# A nanobody against holo-[acyl-carrier-protein] synthase

The starting design was a 124-residue nanobody that rested its three binding loops, CDR1 to CDR3, against the helices and a strand of holo-[acyl-carrier-protein] synthase from Paenibacillaceae.

Target sequence: MIIGIGTDLVEIARMRKMLAGSTAARFLERILTPQERELAEQRRGRLAEFAAGRFAAKEAIVKAIGCGIGKQIGFQDVEVLPDPLGKPVCRVAEAALERAGLNGSNHRIHISITHTDSMAAAYAIVEQL

Starting nanobody: QVQLVESGGGLVQAGGSLRLSCAASGRTSSIISMGWFRQAPGKEREFVAAISLFSTAIYYADSVKGRFTISRDNAKNTVYLQMNSLKPEDTAVYYCAASEGMPASMMSGLNLYWGQGTQVTVSS

Backbone model:
């Protein structure tokens, strides 16, 4: 049963402007997990697109979960890494799911990320098993 | 290095509406989200609403969902809070907040820039 859907859009130019500024490293440390930052190193020529996609995906996931403010799932609680076929796969820390009233054995989160030259878009679906 | 100026507060009867504005100035290019908090006398400051400056993300406290609408004008570095169907319980000082490191979903009071606040009083 689908219990939540979320979408988000991010302007890549706005992300590029942030990444060109003096606070870029601090920003990336806040929105990307360590493993995602390692992946970003492999994508240096497309960092703004990569970061915009991950930002959009994590916001879409939070929207799809629909938790209240006191049950927040932070950007470090969500990790999006490719599977062996290159498909982005979401993992949310178990403690964060519990704060949102979910658990990994009863819920699955599906995501898709796409972009144009100007926009990154992400979709998230929360499925209750 | 970021200045936030709220406006639009005042006295209104229950069931009425107000629109708050918050204009940001200074080093605004590093701001990724903005929002509203409120503090009633003798109570802790509480979250009201937040909006992303990067994406379409918007978040509301449960107590204001369906009555309040947050919006933005990025060209003016301004966010707005349209408050409809006001209740006496909405009486508070409303503070604008901005974050350079926290997305809208995570605005929690730490590492935020704050305005001076604007009083909203809802009479019964």
């Amino acid at each position: 049963m689908i219990i939540g859907i979320g979408t988000d859009l991010v302007e890549i130019a706005r992300m590029r402007k942030m990444l060109a500024g003096s606070t870029a490293a601090r920003f990336l440390e806040r929105i990307l997990t360590p493993q995602e930052r390692e992946l970003a190193e492999q994508r240096r020529g497309r960092l703004a697109e990569f970061a915009a996609g991950r930002f959009a995906a994590k916001e879409a996931i939070v929207k799809a979960i629909g938790c209240g403010i006191g049950k927040q799932i932070g950007f470090q609680d969500v990790e999006v890494l490719p599977d062996p076929l290159g498909k982005p796969v979401c993992r949310v820390a178990e403690a964060a799911l519990e704060r949102a009233g979910l658990n990994g054995s009863n819920h699955r989160i599906h995501i898709s990320i796409t972009h144009t030259d100007s926009m990154a878009a992400a979709y998230a679906i929360v499925e209750q098993l | 290095q970021v200045q936030l100026v709220e406006s639009g507060g005042g006295l209104v009867q229950a069931g009425g509406s107000l629109r708050l504005s918050c204009a940001a100035s200074g080093r605004t290019s590093s701001i990724i989200s903005m929002g509203w908090f409120r503090q009633a006398p003798g109570k802790e400051r509480e979250f009201v609403a937040a909006i992303s400056l990067f994406s379409t993300a918007i978040y509301y406290a449960d107590s204001v969902k369906g009555r309040f609408t947050i919006s933005r004008d990025n060209a003016k570095n301004t966010v707005y809070l349209q408050m409809n169907s006001l209740k006496p319980e909405d009486t508070a000082v409303y503070y604008c907040a901005a974050s350079e490191g926290m997305p809208a979903s995570m605005m929690s009071g730490l590492n935020l820039y704050w305005g001076q606040g604007t009083q909203v009083t809802v009479s019964s």

Residues are numbered sequentially along each chain, without an antibody numbering scheme. In CDR2, Phe54 lay among target Arg14, Met18, Phe27 and Phe55, while Ser55 and Thr56 hydrogen-bonded to target Asp8. Ile32 of CDR1 leaned on target Phe27, and Glu100 of CDR3 formed a salt bridge with target Arg26.

The structures were computed, and every effect on binding reflects a model's assessment of the interface, with nothing measured. Each step mutated the incumbent, the best design up to that point.

## CDR2 and the neighboring loops

Step 1 made Ser30Ala + Ser52Gly + Leu53Ser + Ser105Trp. Leu53 had a backbone hydrogen bond to target Arg14. The serines made only light contact: Ser30 with target Met18 and Thr23, Ser52 with target Phe55, and Ser105 with target Glu59 and Val62. The variant scored far below the incumbent, and the model could not place it reliably. A bulky tryptophan or a loosened CDR2 may have spoiled the fit.

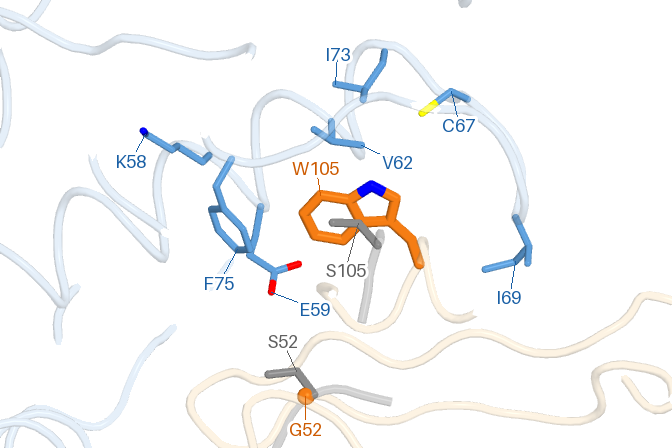
Ser105Trp and Ser52Gly with target residues including Lys58, Glu59 and Val62; old side chains are gray, new ones orange and target residues blue. Dashes in these pictures mark polar contacts in a single prediction; the discussion ignores those that don't recur across predictions.

Step 2 tried Ser55Glu + Met106Arg. Ser55 had bonded to target Asp8 and rested against target Phe55, while Met106 grazed target Gln72 and Gly74. The result was a large predicted loss, with no dependable binding geometry. A glutamate beside target Asp8 would bring two negative charges together, a plausible cause, although the arginine may also have mattered.

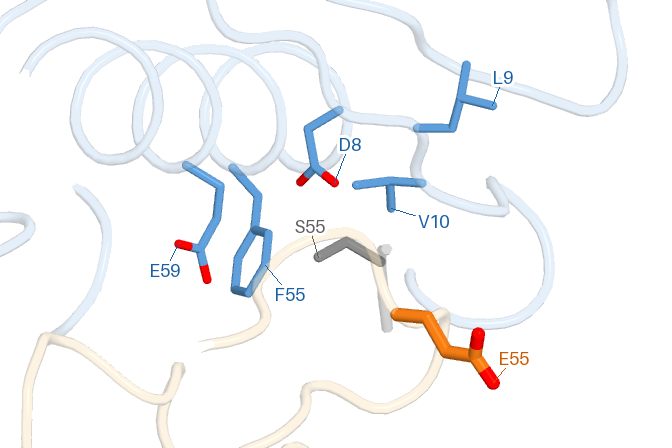
Ser55Glu, laid onto the earlier pose, with target Asp8, Val10 and Phe55.

Step 3 introduced Ser30Gly + Phe54Tyr + Tyr59Leu + Gly101Pro. Phe54 had occupied its largely nonpolar pocket. Ser30 had brushed target Met18 and Thr23, Tyr59 target Glu59, Lys63 and Ile69, and Gly101 target Arg30. By the model, this variant was far less likely to bind. Its position was uncertain, so a buried hydroxyl or a proline-distorted CDR3 remained only conjectures.

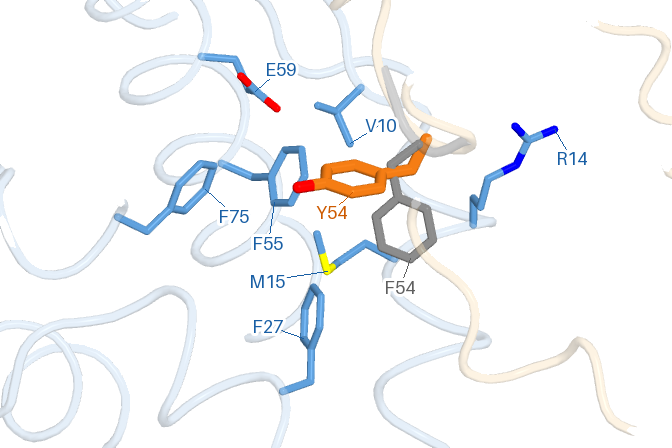
Phe54Tyr, laid onto the earlier pose, with target Arg14, Met15, Phe27 and Phe55.

## CDR1, CDR3 and the target helices

Step 4 combined Ser33Ala + Ala104Ser. Ser33 had no persistent target contact, and Ala104 just reached target Glu59. The pair scored far above the starting design and became the incumbent.

Ser104 hydrogen-bonded to target Glu59 through both backbone and side chain and lay against target Val62. The nanobody shifted, bringing Ile32 onto target Phe55 and Met102 onto target Lys58 and Val62, while Phe47 left target Ile69 and Pro103 left target Phe75. A small hydroxyl suits a carboxylate partner and may have favored this seating. Ala33 still made no lasting contact, but it could have contributed through loop shape.

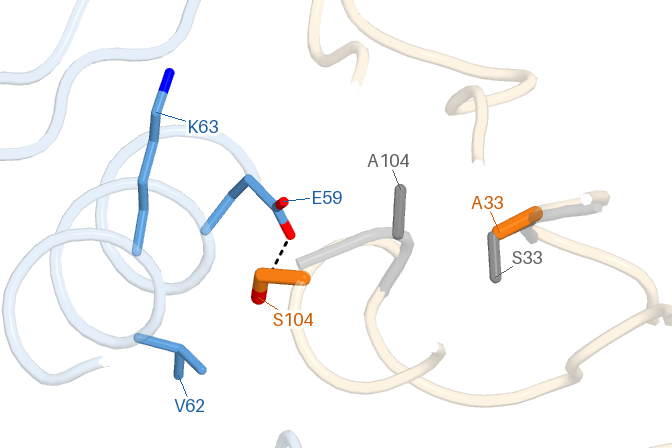
Ala104Ser and Ser33Ala with target Glu59, Val62 and Lys63, the old binder laid onto the new pose.

Step 5 made Ile32Val + Phe54Tyr + Ser104Ile + Asn111Leu. Ile32 had touched target Phe27, Phe55 and Phe75, and Phe54 remained in its pocket. Ser104 and Asn111 had bonded to target Glu59 and Gln72, respectively. These mutations were predicted to diminish binding sharply. Tyr54 kept the same neighbors, but Val32 no longer reached target Phe27, Ile104 retained only the backbone bond, and Leu111 lost contact. Binder Tyr59 also lost a bond to target Glu59. Reduced packing and fewer polar links probably added up.

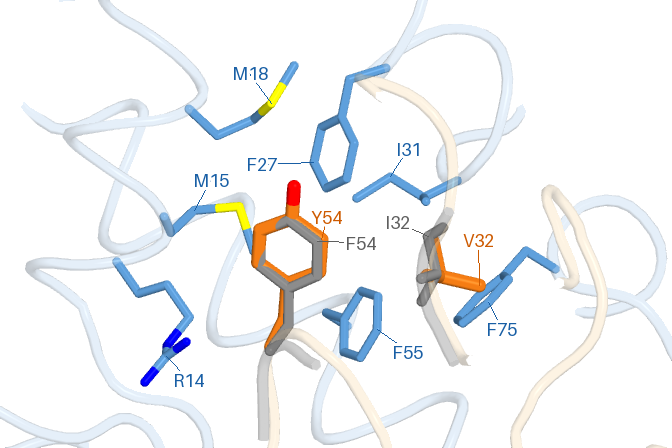
Phe54Tyr and Ile32Val with target Arg14, Met18, Phe27, Phe55 and Phe75.

Step 6, Ser30Gln + Glu100Tyr, replaced two residues that skimmed target Arg30, with Glu100 also near target Phe75. The variant scored level with the incumbent and was set aside. Gln30 hydrogen-bonded to target Arg30 and Tyr100 lay against it, but Ala57 lost its packing with target Glu59. The changes may have offset one another.

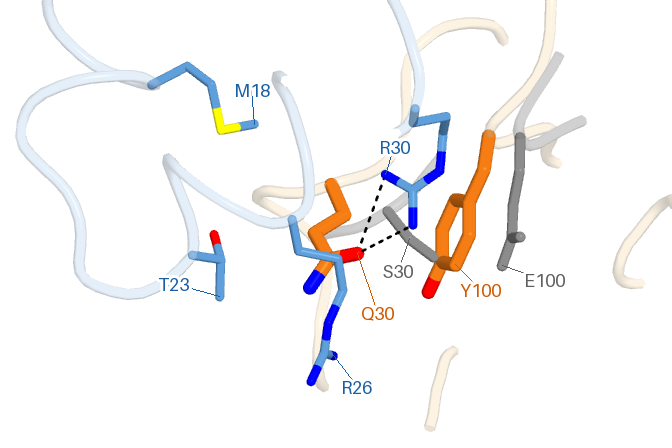
Ser30Gln and Glu100Tyr with target Met18, Thr23, Arg26 and Arg30.

Step 7 tried Met102Phe + Met107Leu + Leu110Glu + Asn111Gly. Met102 had nestled among target Lys58, Val62 and Phe75, and Met107 had grazed target Cys67 and Ile69. Leu110 had rested on target Gly70, and Asn111 had bonded to target Gln72. This was a poorer predicted binder. Phe102 reached additional residues and Leu107 met target Gly68, but positions 110 and 111 disengaged. The unchanged Ser104 also lost its hold on target Glu59 and Val62, suggesting that the new packing came at a neighbor's expense.

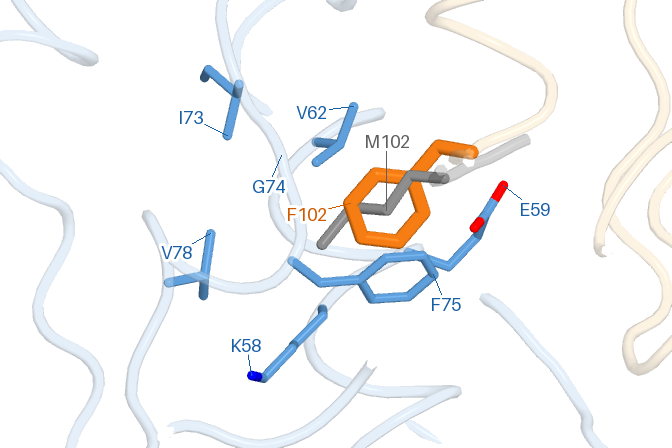
Met102Phe with target Lys58, Glu59, Val62 and Phe75.

Step 8 introduced Ser30Phe + Ala57Ser + Met102Phe + Met107Arg. Ala57 had a backbone bond to target Asp8 and touched target Glu59. Ser30 lay near target Arg30, and both methionines had the contacts described in step 7. Predicted binding was essentially unchanged, so the incumbent stayed. Phe30 met target Arg26, Ser57 bonded to target Asp8 and Lys63, and Arg107 only brushed target Ile69. Phe102 again spread more widely while Ser104 lost target Val62, so crowding by the ring may have cancelled gains elsewhere.

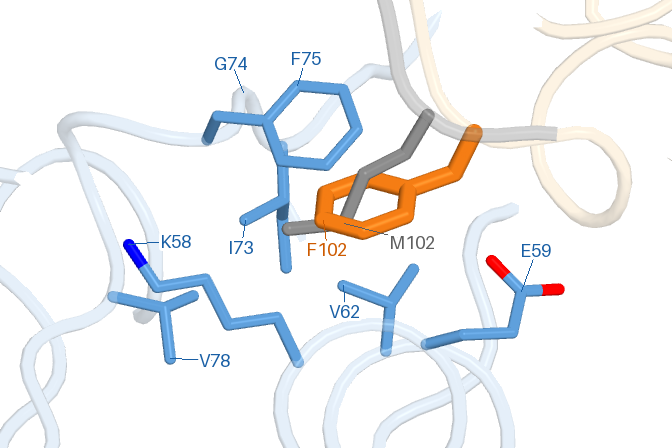
Met102Phe with target Lys58, Val62, Ile73, Gly74 and Phe75.

## The rim of the interface

Step 9 was the single mutation Ser29Asp, at a position in glancing contact with target Met18 and Thr23. It brought neither a predicted gain nor a loss and was not kept. The aspartate remained just as loosely engaged, apparently too peripheral to matter alone.

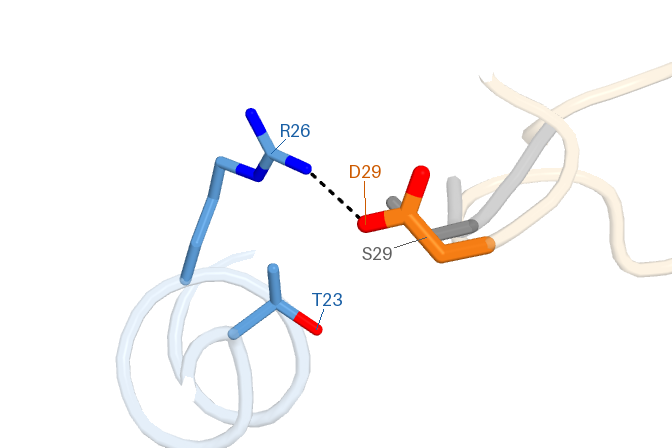
Ser29Asp with target Thr23 and Arg26.

Step 10 combined Ser29Asp + Ala57Ser + Met107Arg + Leu110Glu. Ser29 had been near target Met18 and Thr23, Ala57 against target Asp8 and Glu59, Met107 near target Cys67 and Ile69, and Leu110 on target Gly70. The combination was a better predicted binder, and all four mutations entered the incumbent.

Asp29 now hydrogen-bonded to target Thr23, and Ser57 to target Asp8 and Lys63. Arg107 and Glu110 made little contact, and Asn111 lost its bond to target Gln72. A hydroxyl can both donate and accept hydrogen bonds, so Ser57 plausibly suited its place between an acid and a lysine. Yet each mutation had appeared earlier without an overall gain, and none could be credited alone.

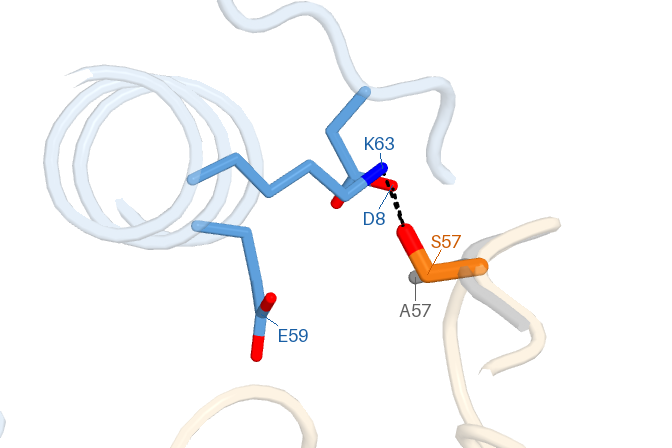
Ala57Ser with target Asp8, Glu59 and Lys63.

## The target strand and the surface around Glu59

Step 11 made Ser55Val + Glu110Asp. Ser55 had bonded to target Asp8 and touched target Val10, while Glu110 skimmed target Gln72. A large predicted loss followed. Asp110 gained bonds to target Gln72, and Val55 fitted against target Val10 and Phe55, but valine had no hydroxyl for target Asp8. Next door, Thr56 lost its backbone pairing with target Leu9. The grip on this strand seemed to matter more than the added contacts.

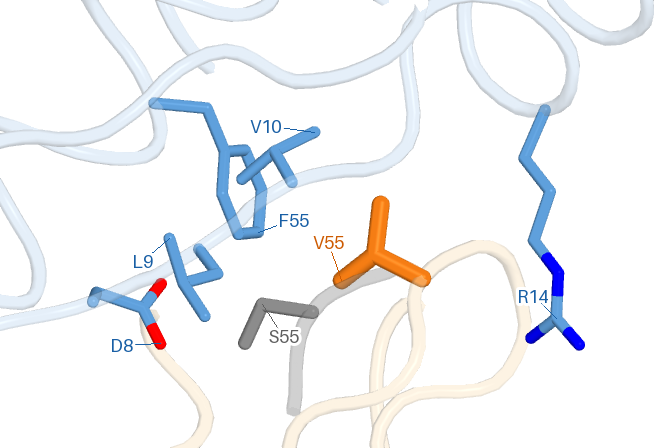
Ser55Val with target Asp8, Leu9, Val10 and Phe55.

Step 12, Ser57Gln, lengthened the side chain linking target Asp8 and Lys63. The variant scored below the incumbent. Glutamine bonded to both partners and added packing against target Asp8, so the contacts did not explain the decline.

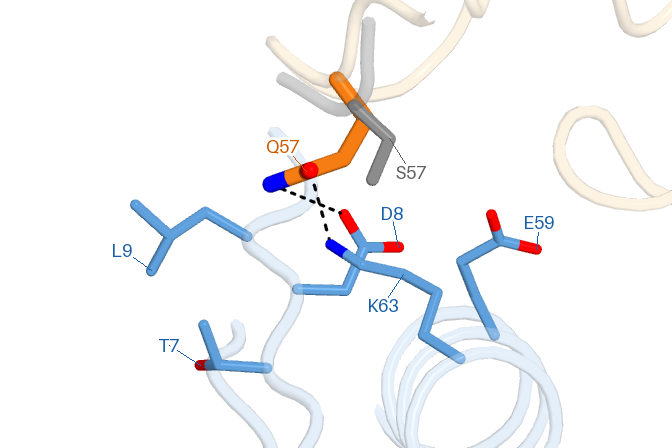
Ser57Gln with target Asp8, Glu59 and Lys63.

Step 13, Pro103Ala, replaced a ring that lay against target Glu59. The mutation was predicted to boost binding and was carried forward. Alanine itself scarcely reached that glutamate, and Ser105 lost a bond to the backbone of target Ile73. In CDR2, however, Ser55 gained contact with target Phe55, and Thr56 gained backbone and side-chain bonds to target Asp8. Removing proline's bulk or rigidity may have let the neighboring loop settle closer.

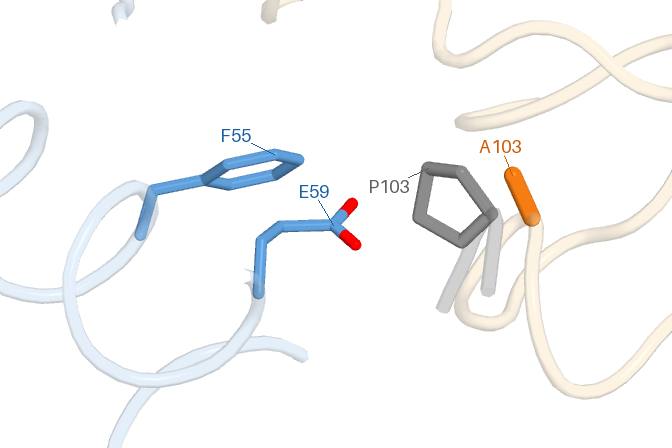
Pro103Ala with target Phe55 and Glu59.

Step 14 tried Thr56Gly. The threonine had hydrogen-bonded to target Asp8 and Leu9 through its backbone and side chain, and had rested against the leucine. The model rated the variant much less likely to bind. Gly56 held no lasting contact, Ser55 lost target Phe55, and Ser57 lost a bond to target Glu59. Glycine can form backbone bonds, so their disappearance suggested that the threonine side chain had also helped position the loop.

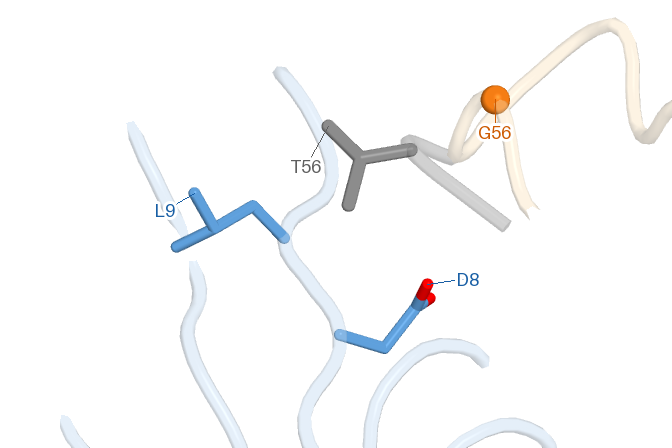
Thr56Gly with target Asp8 and Leu9.

Step 15 introduced Glu100Gln + Ala103Lys. Glu100 by now formed a salt bridge with target Arg30, and Ala103 lightly touched target Glu59. This was a far poorer predicted binder, for which no trustworthy placement emerged. Neutralizing the salt bridge, forcing a long side chain into position 103, or both could have been responsible.

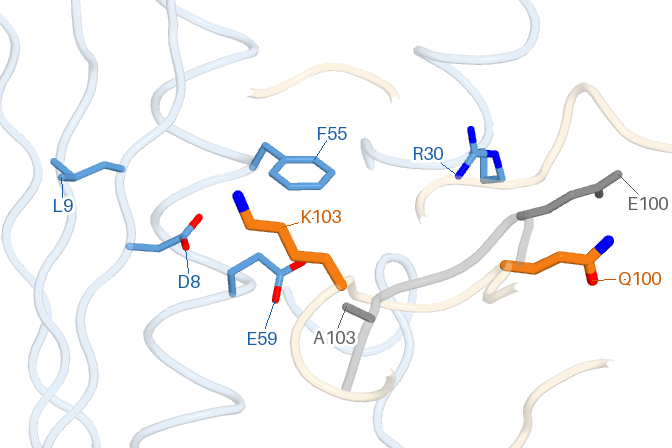
Glu100Gln and Ala103Lys, laid onto the earlier pose, with target Asp8, Arg30, Phe55 and Glu59.

## The whole interface

The best design came from step 13 and scored far above the start. It carried Ser29Asp + Ser33Ala + Ala57Ser + Pro103Ala + Ala104Ser + Met107Arg + Leu110Glu.

Final nanobody: QVQLVESGGGLVQAGGSLRLSCAASGRTDSIIAMGWFRQAPGKEREFVAAISLFSTSIYYADSVKGRFTISRDNAKNTVYLQMNSLKPEDTAVYYCAASEGMASSMRSGENLYWGQGTQVTVSS

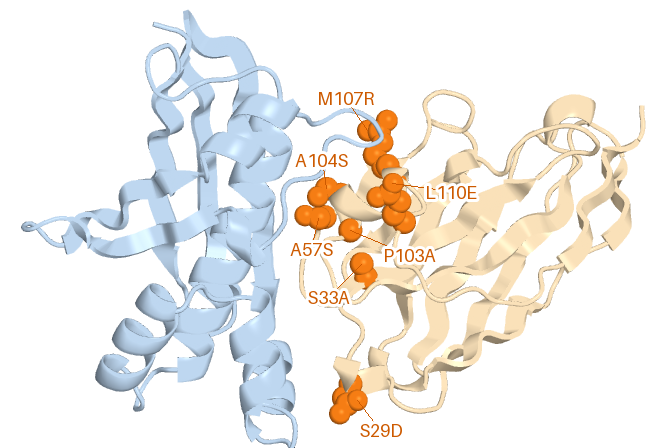
The final complex, with the target pale blue, the binder pale orange and side chains that differ from the start as orange spheres.

The predictions favored, above all, small hydroxyl-bearing residues along the target strand. Binder Ser55, Thr56 and Ser57 all bonded to target Asp8, with Thr56 pairing with target Leu9 and Ser57 reaching target Glu59 and Lys63. Beside this polar anchor, they favored nonpolar side chains: Ile32 and Phe54 against target Phe27 and Phe55, and a flexible Met102 against target Val62 and Phe75.

At the edges, the preferred design used acids, with Asp29 bonded to target Thr23 and Glu100 paired with target Arg30. Small residues were favored at binder positions 103 and 104, although Ser104 arrived together with Ala33 and was not among the main contacts of the final complex.

The predictions argued directly against glycine at binder position 56 and glutamine at 57. Less certainly, because other mutations accompanied them, they disfavored glutamate or valine at 55, tyrosine at 54, and large residues at 103 to 105. Extra contacts brought no predicted gain when the hydrogen bonds to the target strand were sacrificed.